# Reading a Minibinder Interface on a Saprospira Protein

The surface covered by this 66-residue minibinder combines helices, strands and loops, with hydrophobic side chains among charged and polar ones. It belongs to the target, a Saprospira protein containing a type I restriction enzyme R protein N-terminal domain. All structures and outcomes here are computed, not measured.

Target sequence: MKSLEVPLLAYQEQLQIRTEGEQKQIFDPVRRKWLVLQAEEWLRQLWIQYLKTEKAYPFSKMQVEKGLAVYGQKRRTDLLLFDKNTQPLVLFELKAPRQSLNAVVLDQIMRYNSSLQMPYLIISNGRQNYGFVWNPKLKEYEVLGEIPFYAEN

Starting binder: QEEVTITVRREGIFIAAEWTLNGVTRTLYLRDADNSWTRKGLKDFLKEVLPEVPDELIDRAVDEYQ

The predicted pose of the binder on its target:
């Protein structure tokens, strides 16, 4: 399975981390609030900074941990990108860094998300990154070589 | 068979965890301007985000960190 080359760590210096009492917190510019610093949230914030800087998505075209209702099903999404017309475009499935992403796991995630028919699906644990594009004729995801730029939508 | 190393050091306001896996070196930077990361907190966080580095090496690198 061909992976995406996404240098997420190149954006770690843009993360805003603070200490409040004895708790480490990380700033989420999409929801405009401070969250407990955990590995999953750290990964999500790296993706947000990457998408803003390298793919030109404004924060206003991102959503974090918000419900998406498509075809009568509700899904809480880890990270969702919208196009210029505010239509859902890219769905992210973020997994713990310690969860390996082999072909069986990727297939399960793709099948689980096929009912949403999102144009693009990104599956990531921060160390392995895979992208997929929906083929409406075959009703299946195909391997994606590059995350779409916001300006190209 | 695979060579894995990790060191932890301070670089200004950052704690830098530098690890090498199969000849590729990467660095994770954690802001710590107020010197508030505890050794336990740092160990726990690094173990969660660096699963390819053995826990024992993370423990040792953090224990040796000033």
């Amino acid at each position: 399975m061909k992976s995406l080359e996404v240098p997420l760590l190149a954006y770690q210096e843009q993360l805003q981390i603070r200490t409040e009492g004895e708790q480490k917190q990380i700033f989420d510019p999409v929801r405009r609030k401070w969250l407990v610093l955990q590995a999953e949230e750290w990964l999500r914030q790296l993706w947000i900074q990457y998408l803003k800087t390298e793919k030109a998505y404004p924060f206003s075209k991102m959503q974090v941990e918000k419900g998406l209702a498509v075809y009568g099903q509700k899904r809480r999404t880890d990270l969702l990108l919208f196009d210029k017309n505010t239509q859902p475009l890219v769905l992210f499935e973020l997994k713990a860094p310690r969860q390996s992403l082999n072909a069986v796991v990727l297939d399960q995630i793709m099948r689980y998300n096929s009912s949403l028919q999102m144009p693009y699906l990104i599956i990531s644990n921060g160390r392995q990154n895979y992208g997929f594009v929906w083929n409406p004729k075959l009703k299946e995801y195909e391997v994606l070589g590059e995350i779409p730029f916001y300006a190209e939508n | 068979q695979e060579e894995v190393t990790i060191t932890v050091r301070r670089e200004g306001i950052f704690i830098a965890a530098e690890w090498t896996l199969n000849g590729v070196t990467r660095t994770l930077y954690l802001r710590d301007a107020d010197n508030s990361w505890t050794r336990k907190g740092l160990k726990d966080f690094l173990k969660e985000v660096l699963p390819e580095v053995p826990d024992e090496l993370i423990d040792r690198a953090v224990d040796e960190y000033q």

Each mutant is made from, and compared with, the best design so far, called the template. Mutations are always in the binder.

## 1. Gly41→Glu

Problem: If we introduce Gly41→Glu, should we expect the binder to improve?

Solution: Yes, improvement is expected. Gly41, in the binder's first helix, has no steady target contact, whereas glutamate forms a salt bridge with target Lys24. Binder Asp32 and Ser36 lose a salt bridge and a hydrogen bond to that lysine, and Trp19 leaves target Leu9, but binder Phe14, Tyr29 and Arg31 gain contacts with target Glu13. The new charge pair plausibly favors this arrangement. This mutant becomes the template.

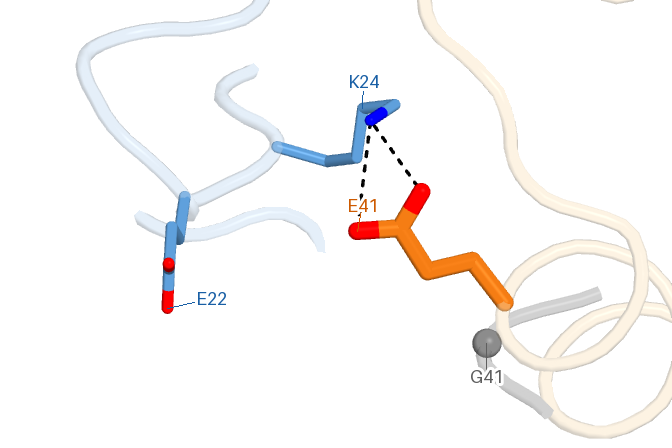
Gly41→Glu beside target Glu22 and Lys24, with the old residue gray, the new one orange and the target's residues blue. Each close-up shows one of several predicted models, with close polar atoms joined by dashes; the discussion ignores those that don't recur across predictions.

## 2. Leu28→Arg

Problem: Would Leu28→Arg strengthen the predicted grip?

Solution: No, it weakens greatly. Leu28, on the binder's third strand, rests against target Trp42, and with arginine no reliable complex emerges. A long, charged side chain probably suits this hydrophobic contact poorly.

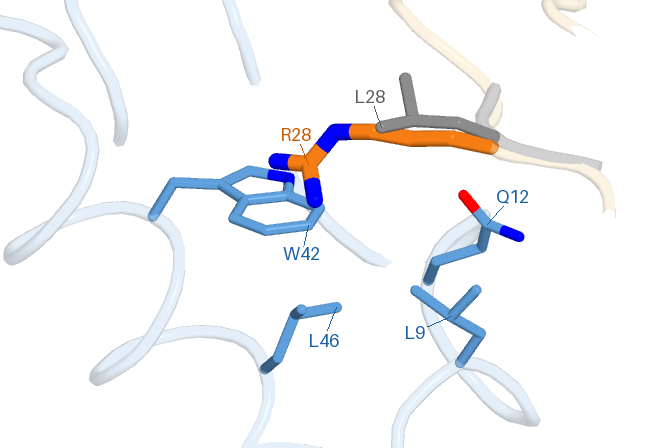
Leu28→Arg laid onto the template's pose, with target Leu9, Gln12, Trp42 and Leu46.

## 3. Phe45→Leu

Problem: Assume Phe45→Leu is introduced. Is binding predicted to drop?

Solution: Yes, sharply. From the first helix, Phe45 touches both Leu37 and Trp42 of the target. The mutant cannot be placed with confidence. Leucine is still hydrophobic, so the ring's size and flat shape seem to matter.

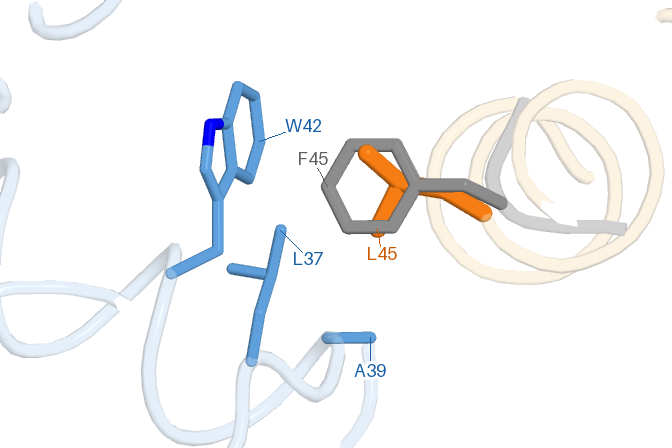
Phe45→Leu near target Leu37, Ala39 and Trp42.

## 4. Tyr29→Phe

Problem: Should we expect Tyr29→Phe to improve the binder?

Solution: No, expect a large decline. On the third strand, phenylalanine keeps tyrosine's backbone hydrogen bond to target Gln12 and its packing against Gln12 and Glu13. Binder Trp19 regains target Leu9, but binder Arg31 loses its hydrogen bonds to the backbone of target Glu13 and Leu15. Their loss may explain the decline, though how removing a hydroxyl causes it is unclear.

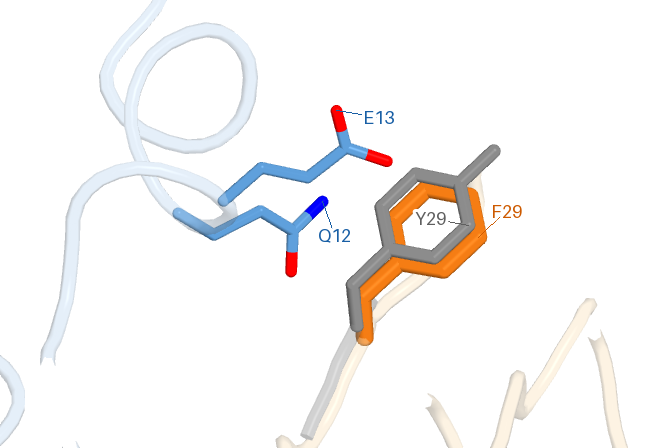
Tyr29→Phe beside target Gln12 and Glu13.

## 5. Arg31→Tyr

Problem: Would Arg31→Tyr tighten the modelled hold on the target?

Solution: No, it loosens considerably. Arg31, also on the third strand, hydrogen-bonds to the backbone of target Glu13 and Leu15. Tyrosine instead lies against target Ile17, and binder Tyr29 loses contact with target Glu13. The new packing apparently cannot replace arginine's ability to donate several hydrogen bonds.

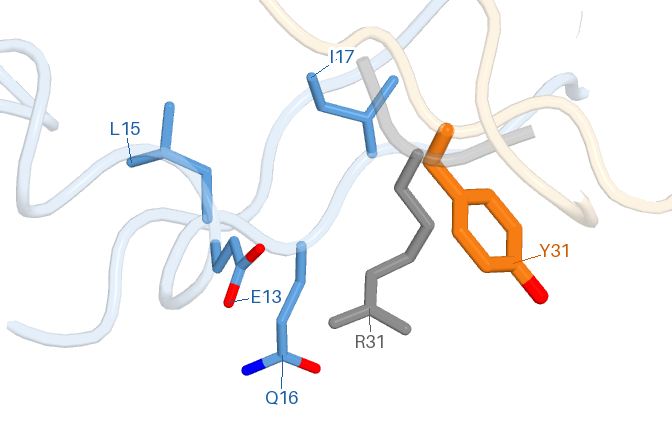
Arg31→Tyr with target Glu13, Leu15, Gln16 and Ile17.

## 6. Ile13→Glu/Glu48→Asp

Problem: With Ile13→Glu/Glu48→Asp, is binding predicted to fall?

Solution: Yes, steeply. Binder loop position 13 has no steady target contact before or after, and helix position 48 keeps its salt bridge with target Arg98. Binder Trp19 and Arg26 even gain packing against target Leu9. These contacts do not explain the decline, and neither mutation can be singled out.

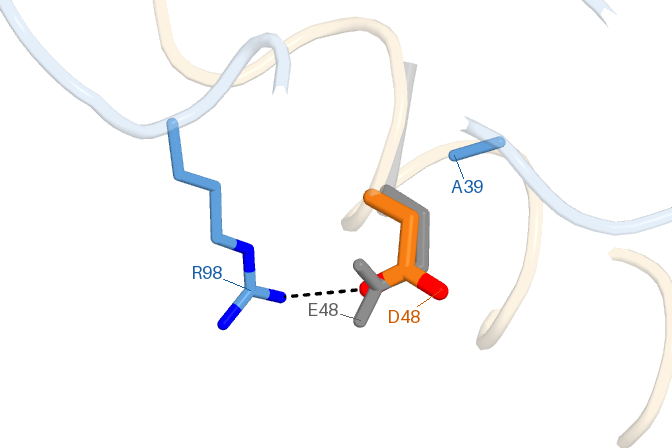
Glu48→Asp near target Ala39 and Arg98.

## 7. Glu41→Arg/Val49→Tyr

Problem: If we introduce Glu41→Arg/Val49→Tyr, should we expect improvement?

Solution: No, expect a severe decline. In the template's first helix, Glu41 pairs with target Lys24 and Val49 nestles against target Ala39 and Trp42. The mutant has no dependable bound structure. Arginine could repel the lysine and tyrosine could crowd valine's site, but the two effects cannot be separated.

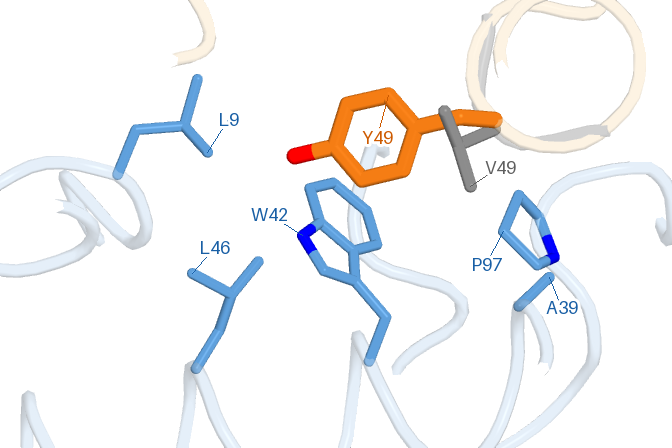
Val49→Tyr laid onto the template's pose, with target Leu9, Ala39, Trp42, Leu46 and Pro97.

## 8. Glu52→Ala

Problem: Would Glu52→Ala strengthen predicted binding?

Solution: No, it becomes much weaker. Glu52, in the loop after the first helix, lies against target Arg127 and forms a salt bridge with it. With alanine the binder's placement is uncertain, probably because a methyl group offers neither the charge nor the reach.

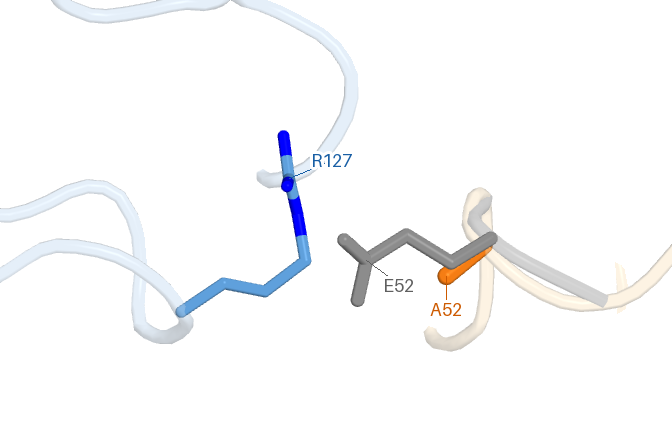
Glu52→Ala laid onto the template's pose, beside target Arg127.

## 9. Glu41→Lys

Problem: Suppose we make Glu41→Lys. Is binding predicted to drop?

Solution: Yes, by a wide margin. The acid that pairs with target Lys24 becomes a base, and no convincing complex results. Repulsion between the two lysines is a likely cause.

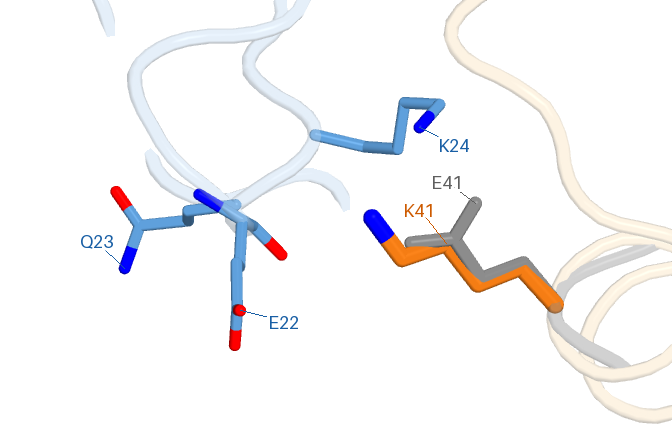
Glu41→Lys laid onto the template's pose, with target Glu22, Gln23 and Lys24.

## 10. Val49→Ala

Problem: Should we expect a better binder from Val49→Ala?

Solution: No, expect a much poorer one. Valine touches target Ala39 and Trp42, while alanine reaches only Trp42. Binder Trp19 and Arg26 pick up target Leu9, and Phe45 picks up target Gln38, but binder Phe14, Tyr29 and Arg31 lose their contacts with target Glu13. An underfilled site may let the binder shift.

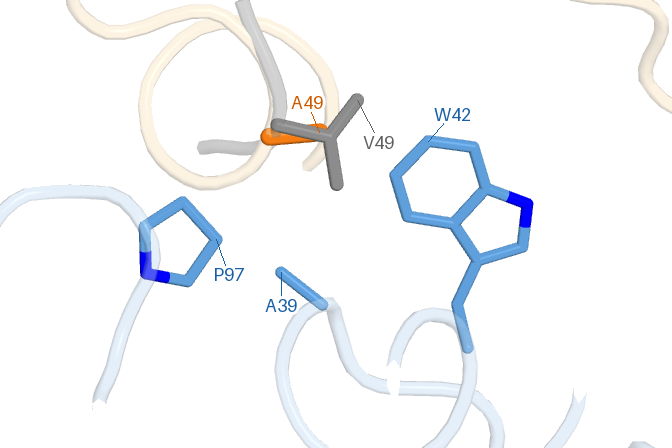
Val49→Ala near target Ala39, Trp42 and Pro97.

## 11. Leu28→Pro

Problem: Would Leu28→Pro firm up the predicted grip?

Solution: No, it weakens markedly. Proline keeps leucine's contact with target Trp42 and adds target Leu9, which binder Arg26 also reaches. However, binder Arg31 loses its hydrogen bond to the backbone of target Glu13. Proline lacks an amide hydrogen and constrains the backbone, so it may distort the strand.

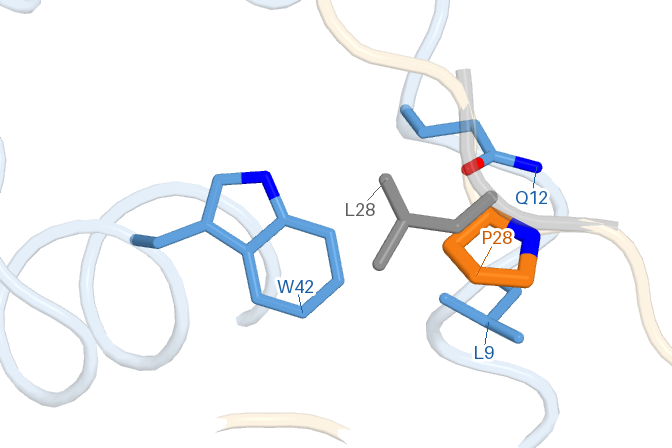
Leu28→Pro with target Leu9, Gln12 and Trp42.

## 12. Glu41→His

Problem: Assume Glu41→His is introduced. Is binding predicted to decline?

Solution: Yes, substantially. The salt bridge with target Lys24 gives way to glancing contact with Glu22 and Lys24. Binder Ser36 regains a hydrogen bond to the lysine, but Tyr29 loses its packing against target Glu13, and Arg31 its bond to the target's Leu15 backbone. Histidine is mostly neutral, so this again suggests that negative charge is what helps here.

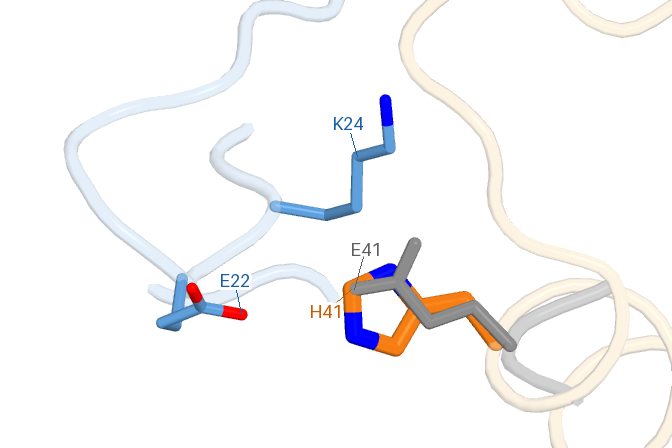
Glu41→His beside target Glu22 and Lys24.

## 13. Trp37→Asp

Problem: If we introduce Trp37→Asp, should we expect the binder to improve?

Solution: No, expect a major decline. Binder Trp37 extends from a loop to cover target Lys24 and Leu37, and the mutant yields no trustworthy pose. Although an acid might attract the lysine, aspartate presumably cannot replace the broad nonpolar face of tryptophan.

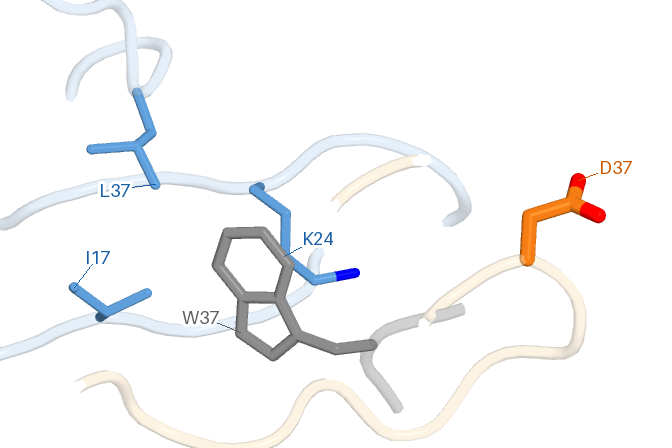
Trp37→Asp laid onto the template's pose, with target Ile17, Lys24 and Leu37.

## 14. Leu28→Ser

Problem: Would Leu28→Ser strengthen modelled binding?

Solution: No, it weakens drastically. Without leucine against target Trp42, the binding arrangement is unresolved. Serine is small and polar. Together with arginine and proline, it suggests that this position needs hydrophobic bulk on a regular strand.

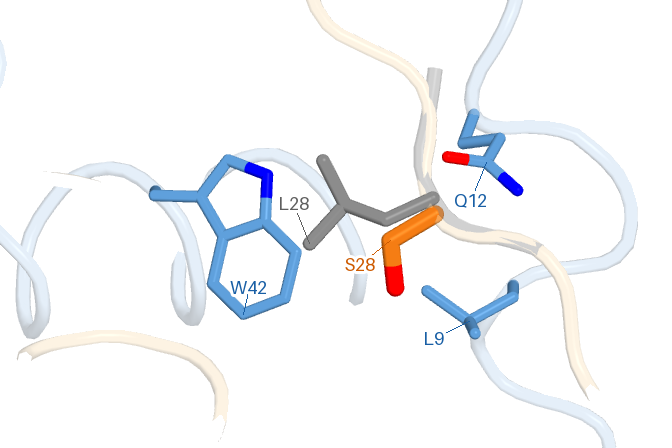
Leu28→Ser laid onto the template's pose, with target Leu9, Gln12 and Trp42.

## 15. Tyr29→Lys/Lys47→Tyr

Problem: Given Tyr29→Lys/Lys47→Tyr, is binding predicted to drop?

Solution: No, it is predicted to rise. Lys29 keeps the backbone hydrogen bond to target Gln12 and the packing against Gln12 and Glu13, and adds a salt bridge with Glu13. In the helix, Lys47's backbone hydrogen bond to target Arg98 gives way to a faint contact from tyrosine. The new charge pair is a plausible explanation, but neither mutation is tested alone. Both carry forward in the new template.

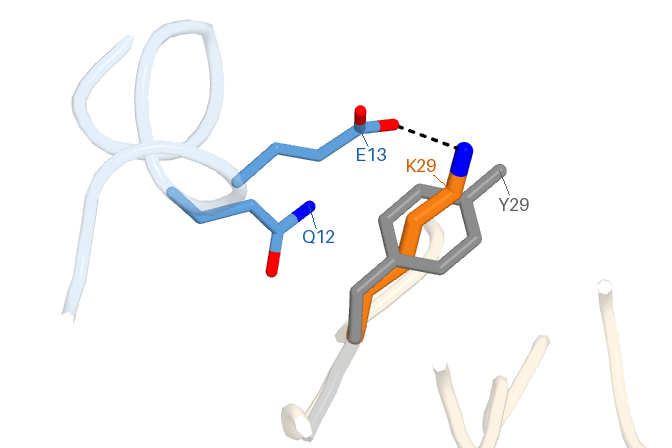
Tyr29→Lys beside target Gln12 and Glu13.

## 16. Thr27→Ser/Phe45→Ile

Problem: Should we expect Thr27→Ser/Phe45→Ile to improve the binder?

Solution: No, expect a steep decline. Strand position 27 keeps its backbone hydrogen bond to target Gln12. Isoleucine gives up phenylalanine's packing against target Leu37 and Trp42 and only grazes Gln38 and Ala39. Binder Ser36 and Glu41 gain contacts with target Lys24. Losing the ring is a likely cause, given Phe45→Leu, though serine may contribute.

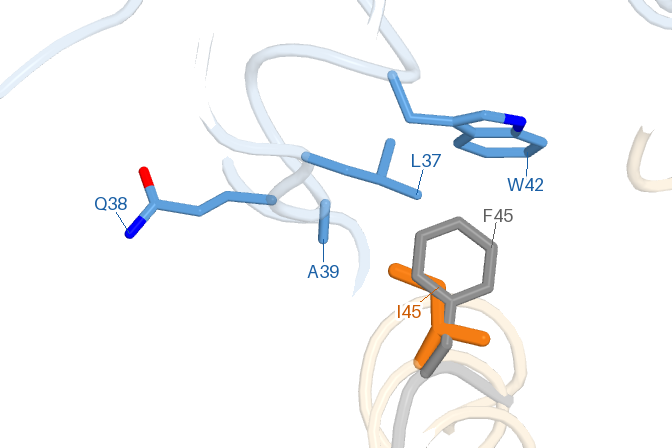
Phe45→Ile with target Leu37, Gln38, Ala39 and Trp42.

## 17. Glu52→Asp

Problem: Would Glu52→Asp strengthen the predicted grip?

Solution: No, it stays roughly where it is. The shorter acid keeps the salt bridge with target Arg127 but not the packing, and binder Glu48 loses its bridge to target Arg98. Set beside alanine, this suggests that charge matters more than length here. The template keeps Glu52.

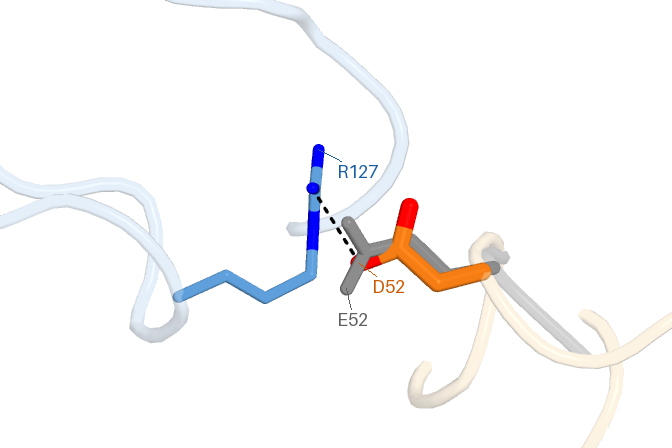
Glu52→Asp beside target Arg127.

## 18. Phe45→Pro/Tyr47→Phe

Problem: Assume Phe45→Pro/Tyr47→Phe is introduced. Is binding predicted to drop?

Solution: Yes, heavily. In the template, Phe45 sits against target Leu37 and Trp42, while Tyr47 just brushes target Arg98. The mutant settles into no credible complex. Proline removes the aromatic ring and may disrupt the helix, although its effect is not isolated.

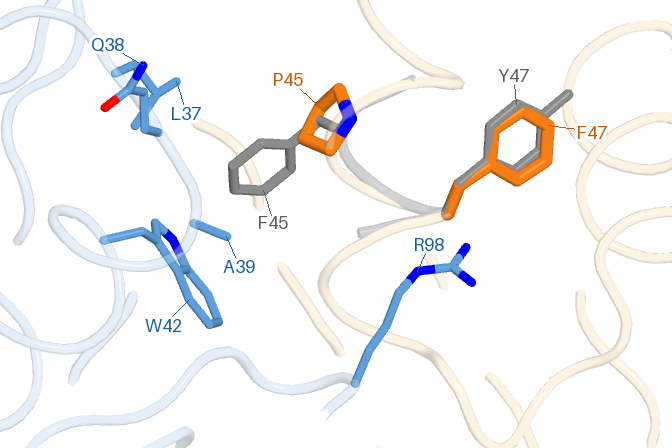
Phe45→Pro/Tyr47→Phe with target Leu37, Gln38, Ala39, Trp42 and Arg98.

## What this target wants from a binder

The best design is mutant 15, carrying Tyr29→Lys/Gly41→Glu/Lys47→Tyr. Its interface is modelled with confidence, and it is predicted to bind far better than the starting design.

Final binder: QEEVTITVRREGIFIAAEWTLNGVTRTLKLRDADNSWTRKELKDFLYEVLPEVPDELIDRAVDEYQ

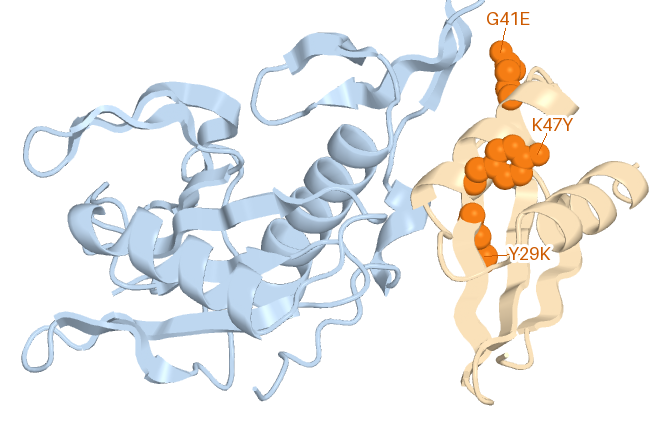
The whole final complex, with the target pale blue, the binder pale orange and the side chains that differ from the start as orange spheres.

The predictions favor a closely fitted hydrophobic center. Binder Leu28, Phe45 and Val49 gather around target Trp42, while Phe45 and Trp37 cover target Leu37. That means large aromatic side chains at binder positions 37 and 45, and medium aliphatic ones at 28 and 49.

Beside this center, they favor a regular strand, with the backbone of binder positions 27 and 29 bonded to target Gln12, and Arg31 reaching the backbone of target Glu13 and Leu15.

Around the edge, they favor complementary charges: glutamate at binder position 41 for target Lys24, and either acid at 52 for target Arg127. Binder Lys29 pairs with target Glu13, though its benefit is seen only alongside Tyr47. Binder Glu48 also pairs with target Arg98, but that bridge is lost in one mutant with little predicted cost.

The predictions argue against shrinking the central hydrophobic residues or making them polar, putting proline in the contact strand, replacing the acids at 41 and 52 with neutral or basic residues, and disturbing Arg31's hydrogen bonds, which even a change as modest as Tyr29→Phe can do.